The target was a bacterial protein containing a DUF2218 domain. Its binding site lay mainly on helices, with contributions from a strand and loops, and combined a hydrophobic patch with a group of charged side chains.

Target sequence: MTLLAAHARVATPTPERYVTRLCKHFAHKVEVERDEGHGRIAFPFGTCTLDAEPDTLVMRVEGDDAEAVSRLEDVVTRHLHGFVPAGESLAVTWTAA

Starting sequence of the 63-residue minibinder: METYEEMIERIFGRLLDELFWAMIEELKENAGASAAERRAIFRRYGSYWRMLLRLKERLKELN

Structure prediction before any mutation:
């Protein structure tokens, strides 16, 4: 069984801030591994990895099937948007890997 | 000032988040279950997820 994957590259001047915020948020309930500018969030149905690159937040999700990947895309995107300050927006476009 | 569509998105965003965490809790409570049983839990919450998304879109059409 091959894992399905998708990624999104999000333009932001503060990618490390979002890696930290997302990792801290999910660490309340699921296993999270963090390093400087990197995070891996282990969900029961797949994984999300986060990497801070210059002016870019890179988000990757992997799951056993298309529904799992779609669910991870939705969850991660919605939580990311919840951390965006009022009056700002982040464009998130997922691309199959 | 929040629009009708923004309100619908906000309310359903919270519902979808609650549904997500409920699924996570149930999957954690069943960590010892078979892979088939855990997939069934995931798919059941998937059906709830799809129903909420459908309802959200219908409510946005009622403006």
């Amino acid at each position: 069984m091959t894992l399905l994957a998708a990624h999104a590259r999000v333009a932001t001047p503060t990618p490390e801030r979002y890696v930290t915020r997302l990792c801290k948020h999910f660490a309340h309930k699921v296993e999270v591994e963090r390093d400087e500018g990197h995070g891996r969030i282990a969900f029961p149905f797949g994984t999300c990895t986060l990497d801070a690159e210059p002016d870019t937040l890179v988000m990757r999700v992997e799951g056993d099937d298309a529904e799992a990947v779609s669910r991870l895309e939705d969850v991660v995107t919605r939580h990311l948007h919840g951390f965006v300050p009022a009056g700002e927006s982040l464009a998130v476009t997922w691309t199959a890997a | 000032m929040e629009t009708y569509e923004e309100m619908i998105e906000r309310i359903f965003g919270r519902l979808l988040d609650e549904l997500f965490w409920a699924m996570i809790e149930e999957l954690k409570e069943n960590a010892g279950a078979s892979a088939a049983e855990r997939r069934a839990i995931f798919r059941r919450y998937g059906s709830y997820w799809r129903m909420l998304l459908r309802l959200k879109e219908r409510l946005k059409e009622l403006n």

All structures and outcomes described here were computed by structure prediction, and none was measured experimentally.

In the starting design, binder helix 1 laid F20, W21, M23, I24 and L27 over a patch formed by target F26, F43, P44, F45 and V75, while binder D17 and E25 formed salt bridges with target R78 and K29. From helix 2, F42 packed against target F45, E67, A68 and R71, W49 covered target R71, D74 and V75, and R43 and R50 paired with acidic target residues. Each variant was made from, and compared with, the best design so far, termed the parent.

W21L with W49L weakened predicted binding. On helix 1, L21 kept the tryptophan's contact with target K29 but lost F26. On helix 2, L49 only grazed target R71 and D74 and no longer reached V75. Leucine probably covered too little surface at one or both positions, and the pair was discarded.

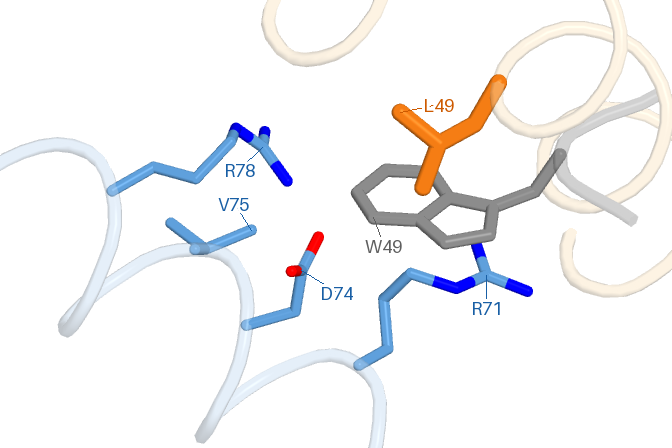
W49L beside target R71, D74, V75 and R78, with the old side chain in gray, the new one in orange and target residues in blue. Here and below, any dashes link polar atoms that lie close in one sampled model; the description keeps to bonds found in a majority of the models.

By the model's reckoning, the L16P and G46V variant was a weaker binder than the parent. Binder position 16 remained at the fringe of target R78, and V46 gained packing against target E67, but binder W49 lost its packing on target D74. Proline lacks the backbone amide hydrogen that a helix uses, so strain in helix 1 may also have contributed.

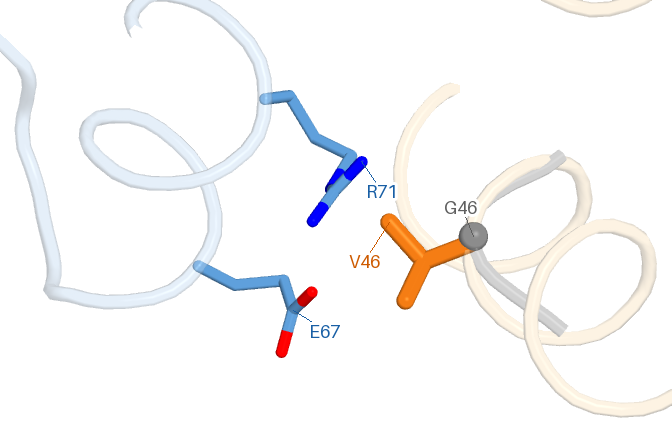
G46V beside target E67 and R71.

Introducing E25R, G46S and W49Y raised the binder's predicted affinity, and this variant became the parent. R25 gave up the salt bridge to target K29, whereas S46 packed against target E67 and hydrogen-bonded to R71. Y49 kept an aromatic ring against target R71 and D74, lost V75, and added hydrogen bonds to D74 and R78. The new hydroxyl groups plausibly suited this charged surface, although no single mutation could be credited.

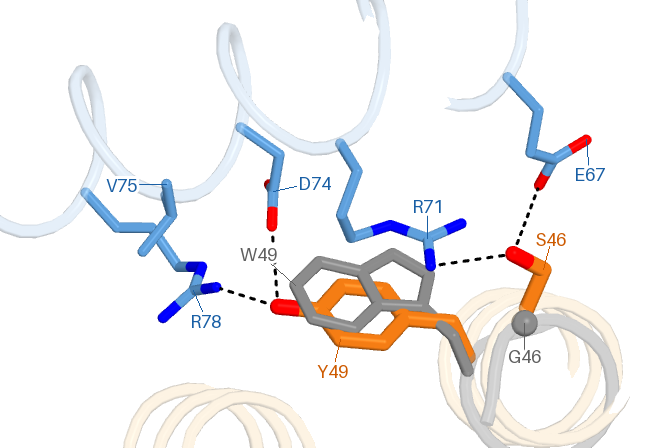
W49Y and G46S among target E67, R71, D74, V75 and R78.

If F20H and K28L were made, the model suggested, binding would be severely compromised. Binder F20 had packed against target F43, F45, R71 and V75; H20 kept only V75 of these and turned to D74. Binder L28 exchanged a hydrogen bond to the backbone of target K29 for packing on P44. Binder W21 and I24 gained contacts, but these apparently could not offset a polar ring in the hydrophobic patch, the lost backbone bond, or both.

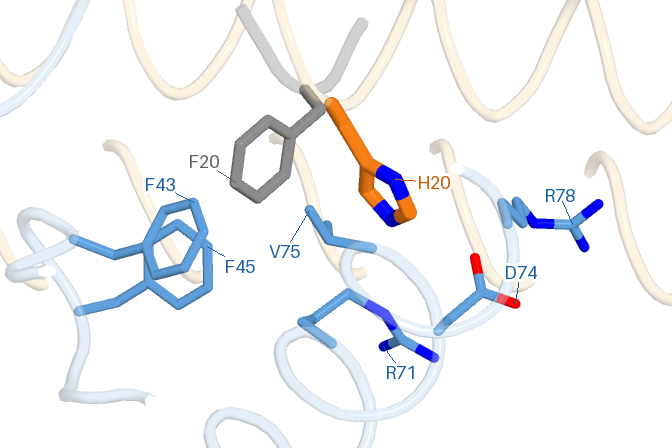
F20H among target F43, F45, R71, D74, V75 and R78.

L16H, F20H and R50L amounted to a large downgrade in predicted binding. The binder could not be placed reliably, so its new contacts were unknown. In the parent, L16 had brushed target R78, F20 had occupied the hydrophobic patch, and R50 had paired with target E67. Disturbing both helices at once may have left too little to hold the complex together.

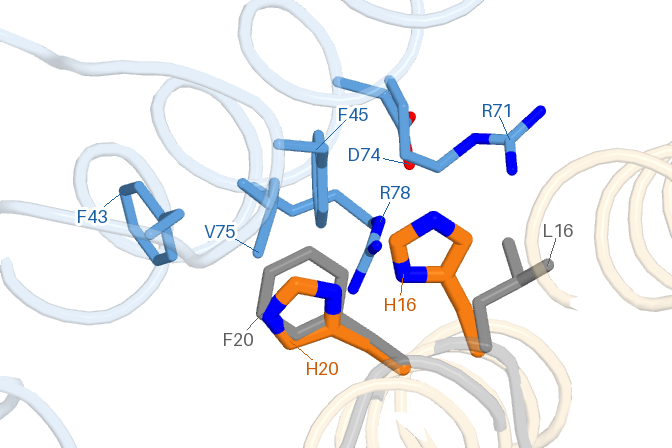
F20H and L16H, laid onto the parent's pose, near target F43, F45, V75 and R78.

F20L with L53Q improved predicted binding, and both were carried forward. L20 retained packing on target F45 and V75 while giving up F43 and R71. Q53, on helix 2, just reached target D74, where leucine had made no steady contact. Binder I24 shifted from target F45 to V30, and binder S46 lost its hydrogen bond to target R71. These contacts did not readily explain the gain, but position 20 evidently did not require an aromatic ring.

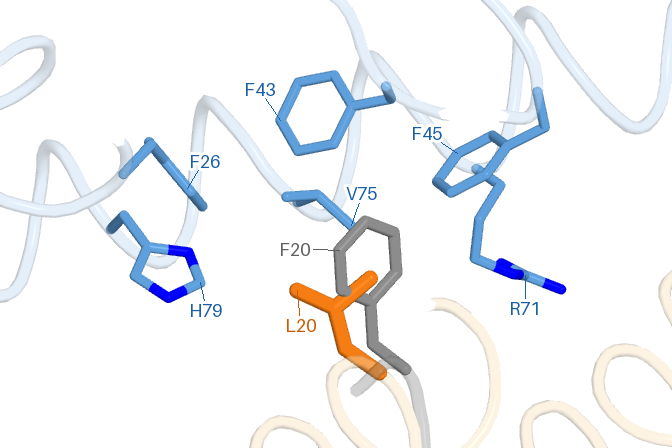
F20L among target F26, F43, F45, R71, V75 and H79.

The model judged the G13D, D17P and K28R variant a far weaker binder than the parent, and found no dependable pose for it. All three mutations altered polar anchors on helix 1: the G13 backbone and D17 side chain had held target R78, and binder K28 had bonded to the backbone of target K29. Proline at position 17 removed a charge and may also have distorted the helix.

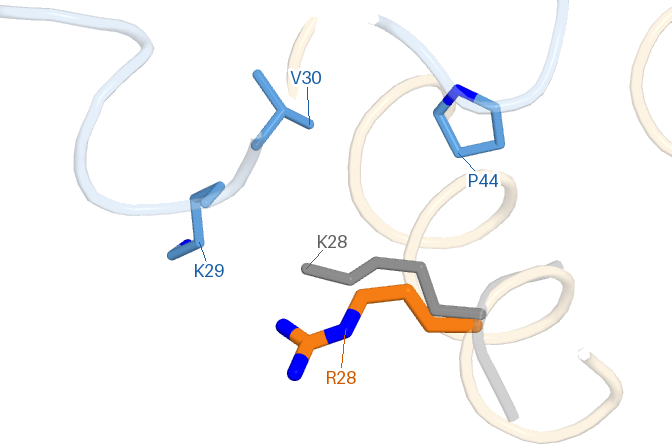
K28R, superimposed on the parent's pose, beside target K29, V30 and P44.

Introducing L16A and F42M sharply lowered the computed affinity. A16 barely reached target R78, against which the parent's leucine had packed. M42 kept target F45 and A68 but lost E67 and R71. Further along helix 2, S46 regained its hydrogen bond, but S46 and Y49 each lost packing and R50 lost its salt bridge. The broad phenyl ring may have helped seat this helix, though its effect could not be separated from that of L16A.

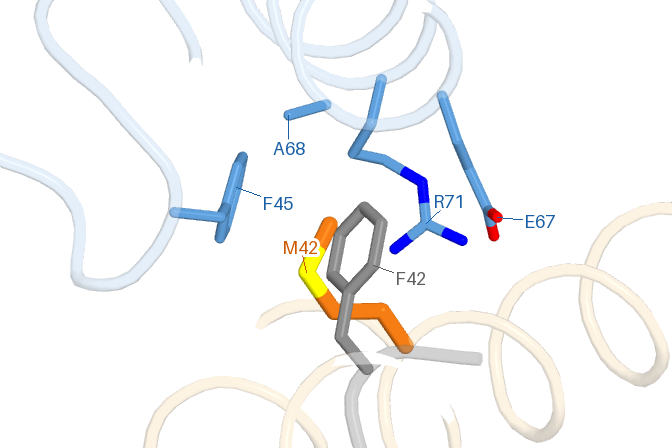
F42M among target F45, E67, A68 and R71.

Were I24F and L27N made, binding would be expected to suffer. F24 added target K29 to the isoleucine's contacts with V30, F43 and P44, and N27 still packed on target P44. Binder D17, S46 and Q53 gained hydrogen bonds, but binder K28 lost its bond to the target backbone. Crowding by the larger ring, or a polar amide against the target's proline, could have outweighed the additions.

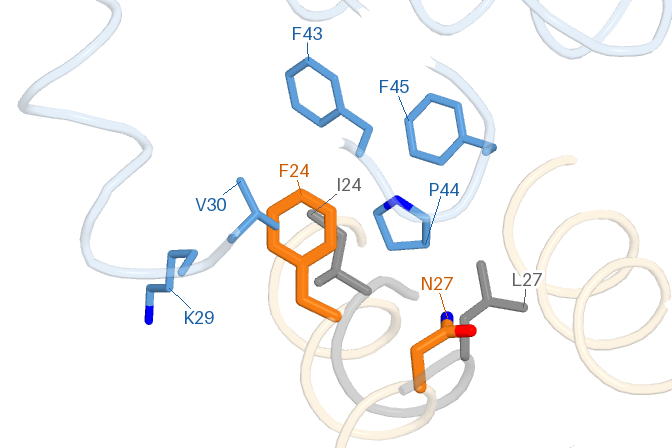
I24F and L27N beside target K29, V30, F43, P44 and F45.

D17E, I24T and F42P together represented a major downgrade in modelled binding, and left the binder's placement uncertain. D17E preserved the charge that had faced target R78 but lengthened the side chain, while I24T put a hydroxyl where isoleucine had met target V30, F43 and P44. F42P removed a well-packed ring and placed proline in helix 2, making it a plausible but unproven cause.

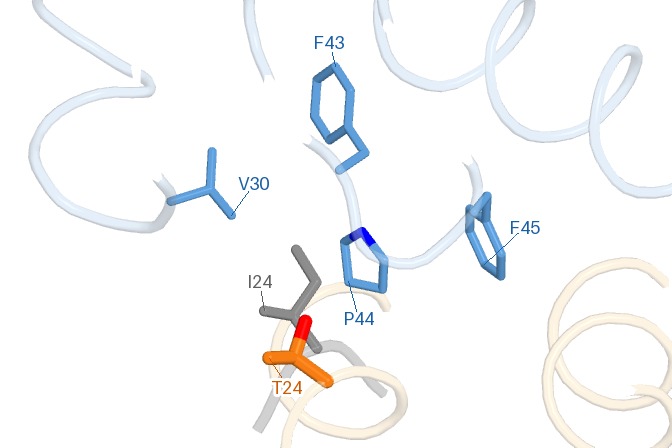
I24T beside target V30, F43, P44 and F45.

S46G with Y49N had essentially no effect on predicted binding, and the parent was retained. G46 only skimmed target E67 and R71. N49 still packed on target R71 but lost the tyrosine's packing on D74 and its hydrogen bonds to D74 and R78. Those bonds therefore seemed dispensable in this background, which cautioned against attributing the earlier gain to them alone.

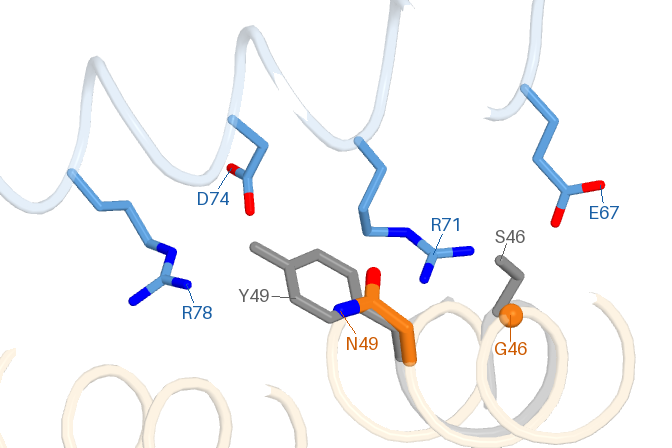
Y49N and S46G among target E67, R71, D74 and R78.

By the model's estimate, the L20Q, I24F and Y49F variant bound much more weakly than the parent. No reliable complex emerged. Q20 put a polar amide where leucine had met target F45 and V75, binder F24 again added bulk, and F49 lacked the tyrosine's hydroxyl. As with the histidine variants, the result was consistent with a need for a nonpolar residue at binder position 20.

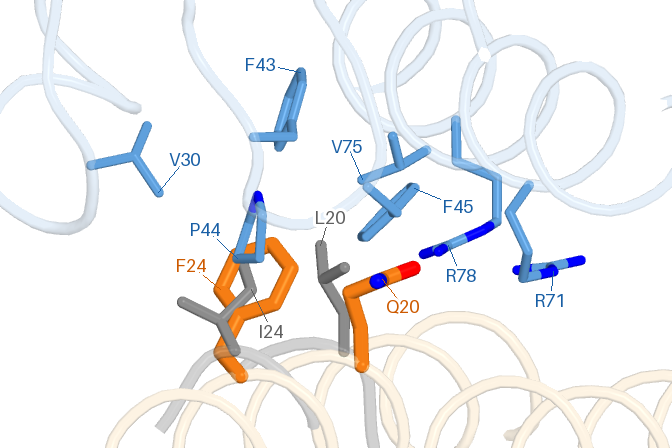
I24F and L20Q near target V30, F43, P44, F45 and V75.

Introducing G13P and R50L lowered the expected affinity. P13 lost the backbone hydrogen bond to target R78, and L50 made no steady contact where arginine had formed a salt bridge with target E67. Removing a positive charge near target R71 apparently did not compensate, nor did new hydrogen bonds from binder D17 and S46. Proline may again have disturbed helix 1.

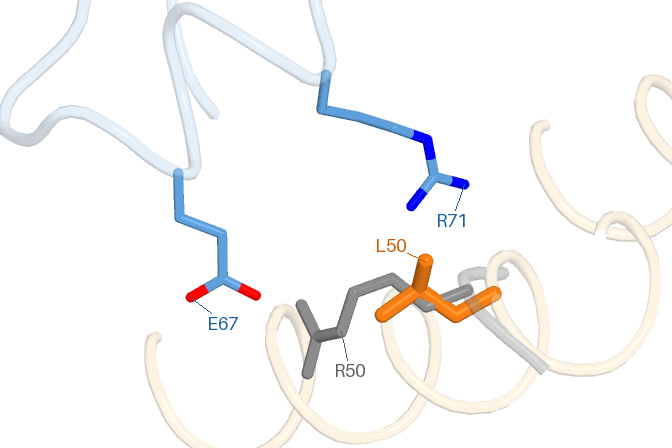
R50L beside target E67 and R71.

If D17A and M23I were made, binding was predicted to be badly impaired, with no trustworthy pose remaining. Alanine could not replace the aspartate's salt bridge to target R78, and the shorter, branched isoleucine may have fitted target F45 less well than methionine had. This result suggested a role for binder D17 without the complication of a proline, although M23I could have shared responsibility.

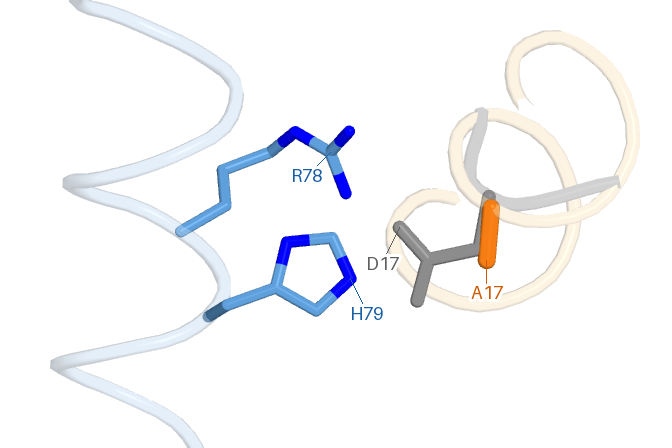
D17A, placed on the parent's pose, beside target R78 and H79.

L15K with I24V was an upgrade to predicted binding, and the variant became the parent. Neither residue at binder position 15 made steady contact with the target. V24 packed only on target P44, relinquishing V30 and F43, while binder D17, S46 and Q53 gained hydrogen bonds to target H79, R71 and D74, respectively. The smaller valine may have let the helices settle differently, but the same bonds had appeared in the weaker I24F and L27N variant, so they were not a sufficient explanation.

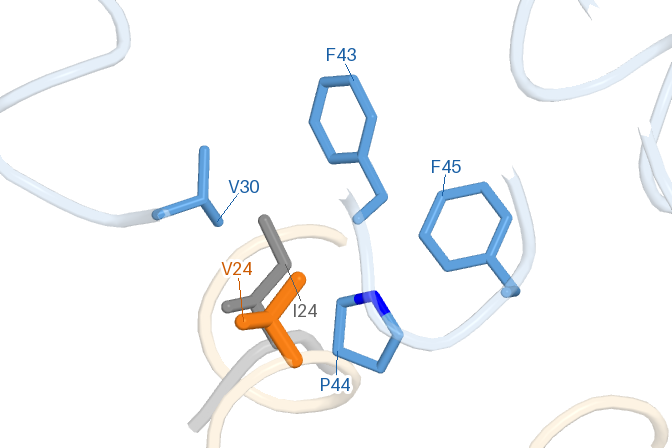
I24V beside target V30, F43, P44 and F45.

In the model, the L27I, R43K and S46V variant was a far weaker binder than the parent. I27 kept target P44 but lost F45, and binder position 43 remained only marginally in touch with target D65. V46 packed on target E67 but lost the serine's hydrogen bond to R71, and binder Y49 lost its hold on target D74 and R78. Both variants bearing V46 thus lost packing between binder position 49 and target D74, suggesting that the branched side chain displaced its neighbour one helical turn away.

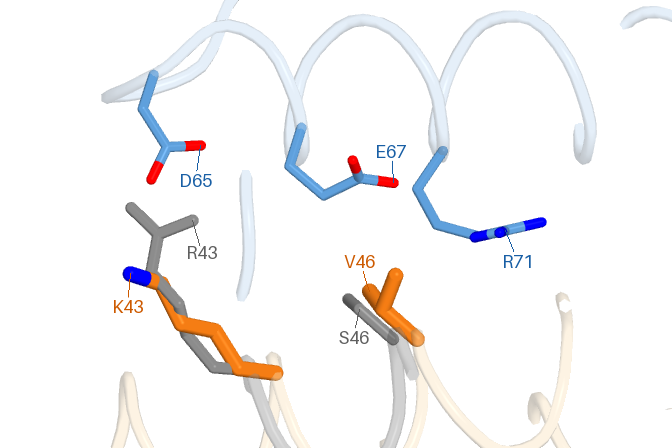
S46V and R43K beside target D65, E67 and R71.

Introducing R43Q, Y45M and Y49Q greatly reduced the predicted affinity and left the binding mode unresolved. Binder R43 and Y45 had only grazed target D65 and R71, whereas Y49 had engaged target R71, D74 and R78. Because asparagine had been tolerated at position 49 alongside S46G, losing those tyrosine contacts did not by itself account for so large a fall.

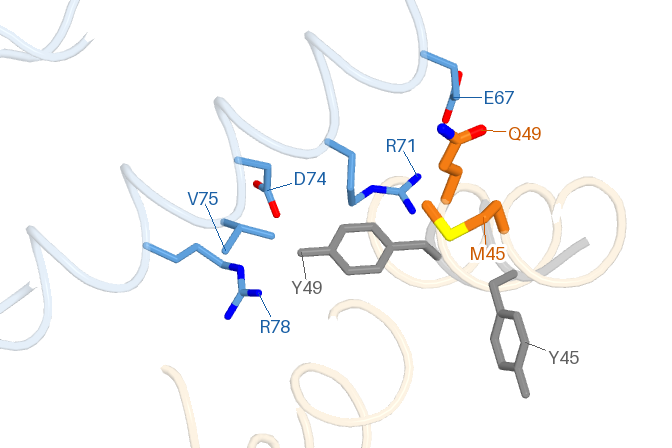
Y49Q and Y45M, overlaid on the parent's pose, near target E67, R71, D74, V75 and R78.

The best design carried L15K, F20L, I24V, E25R, G46S, W49Y and L53Q. It was predicted to bind far better than the starting design, with a confidently modelled interface.

Final sequence: METYEEMIERIFGRKLDELLWAMVRELKENAGASAAERRAIFRRYSSYYRMLQRLKERLKELN

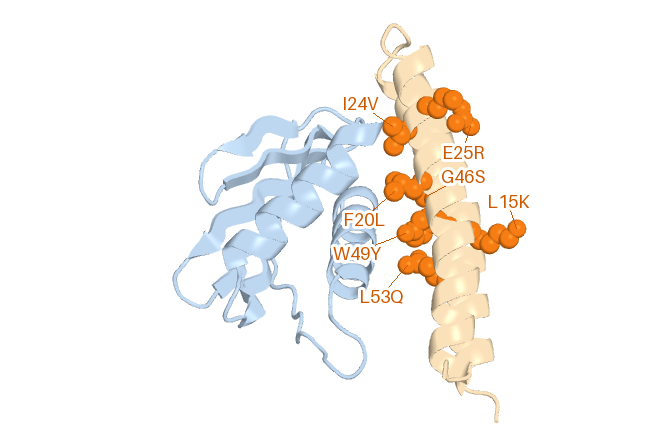
The whole final complex, with the target in pale blue, the binder in pale orange and side chains that differ from the start as orange spheres.

Overall, the predictions favored a nonpolar face on binder helix 1, with L20, W21, M23, V24 and L27 covering target F26, F43, P44, F45 and V75. Moderate size sufficed at positions 20 and 24. Polar anchors flanked this face, with binder D17 engaging target R78 and H79, and binder K28 the backbone of target K29. On helix 2, the favored arrangement placed aromatic F42 against target F45, E67 and A68, serine or glycine at position 46, and basic R50 opposite target E67. Binder Y49 and Q53 offered hydrogen bonds to target D74, although position 49 showed some tolerance. Since mutations were always combined, the liabilities remained inferences, but the predictions disfavored variants with proline in either helix, a polar residue at position 20, phenylalanine at 24, valine at 46, or a replacement for D17 or F42.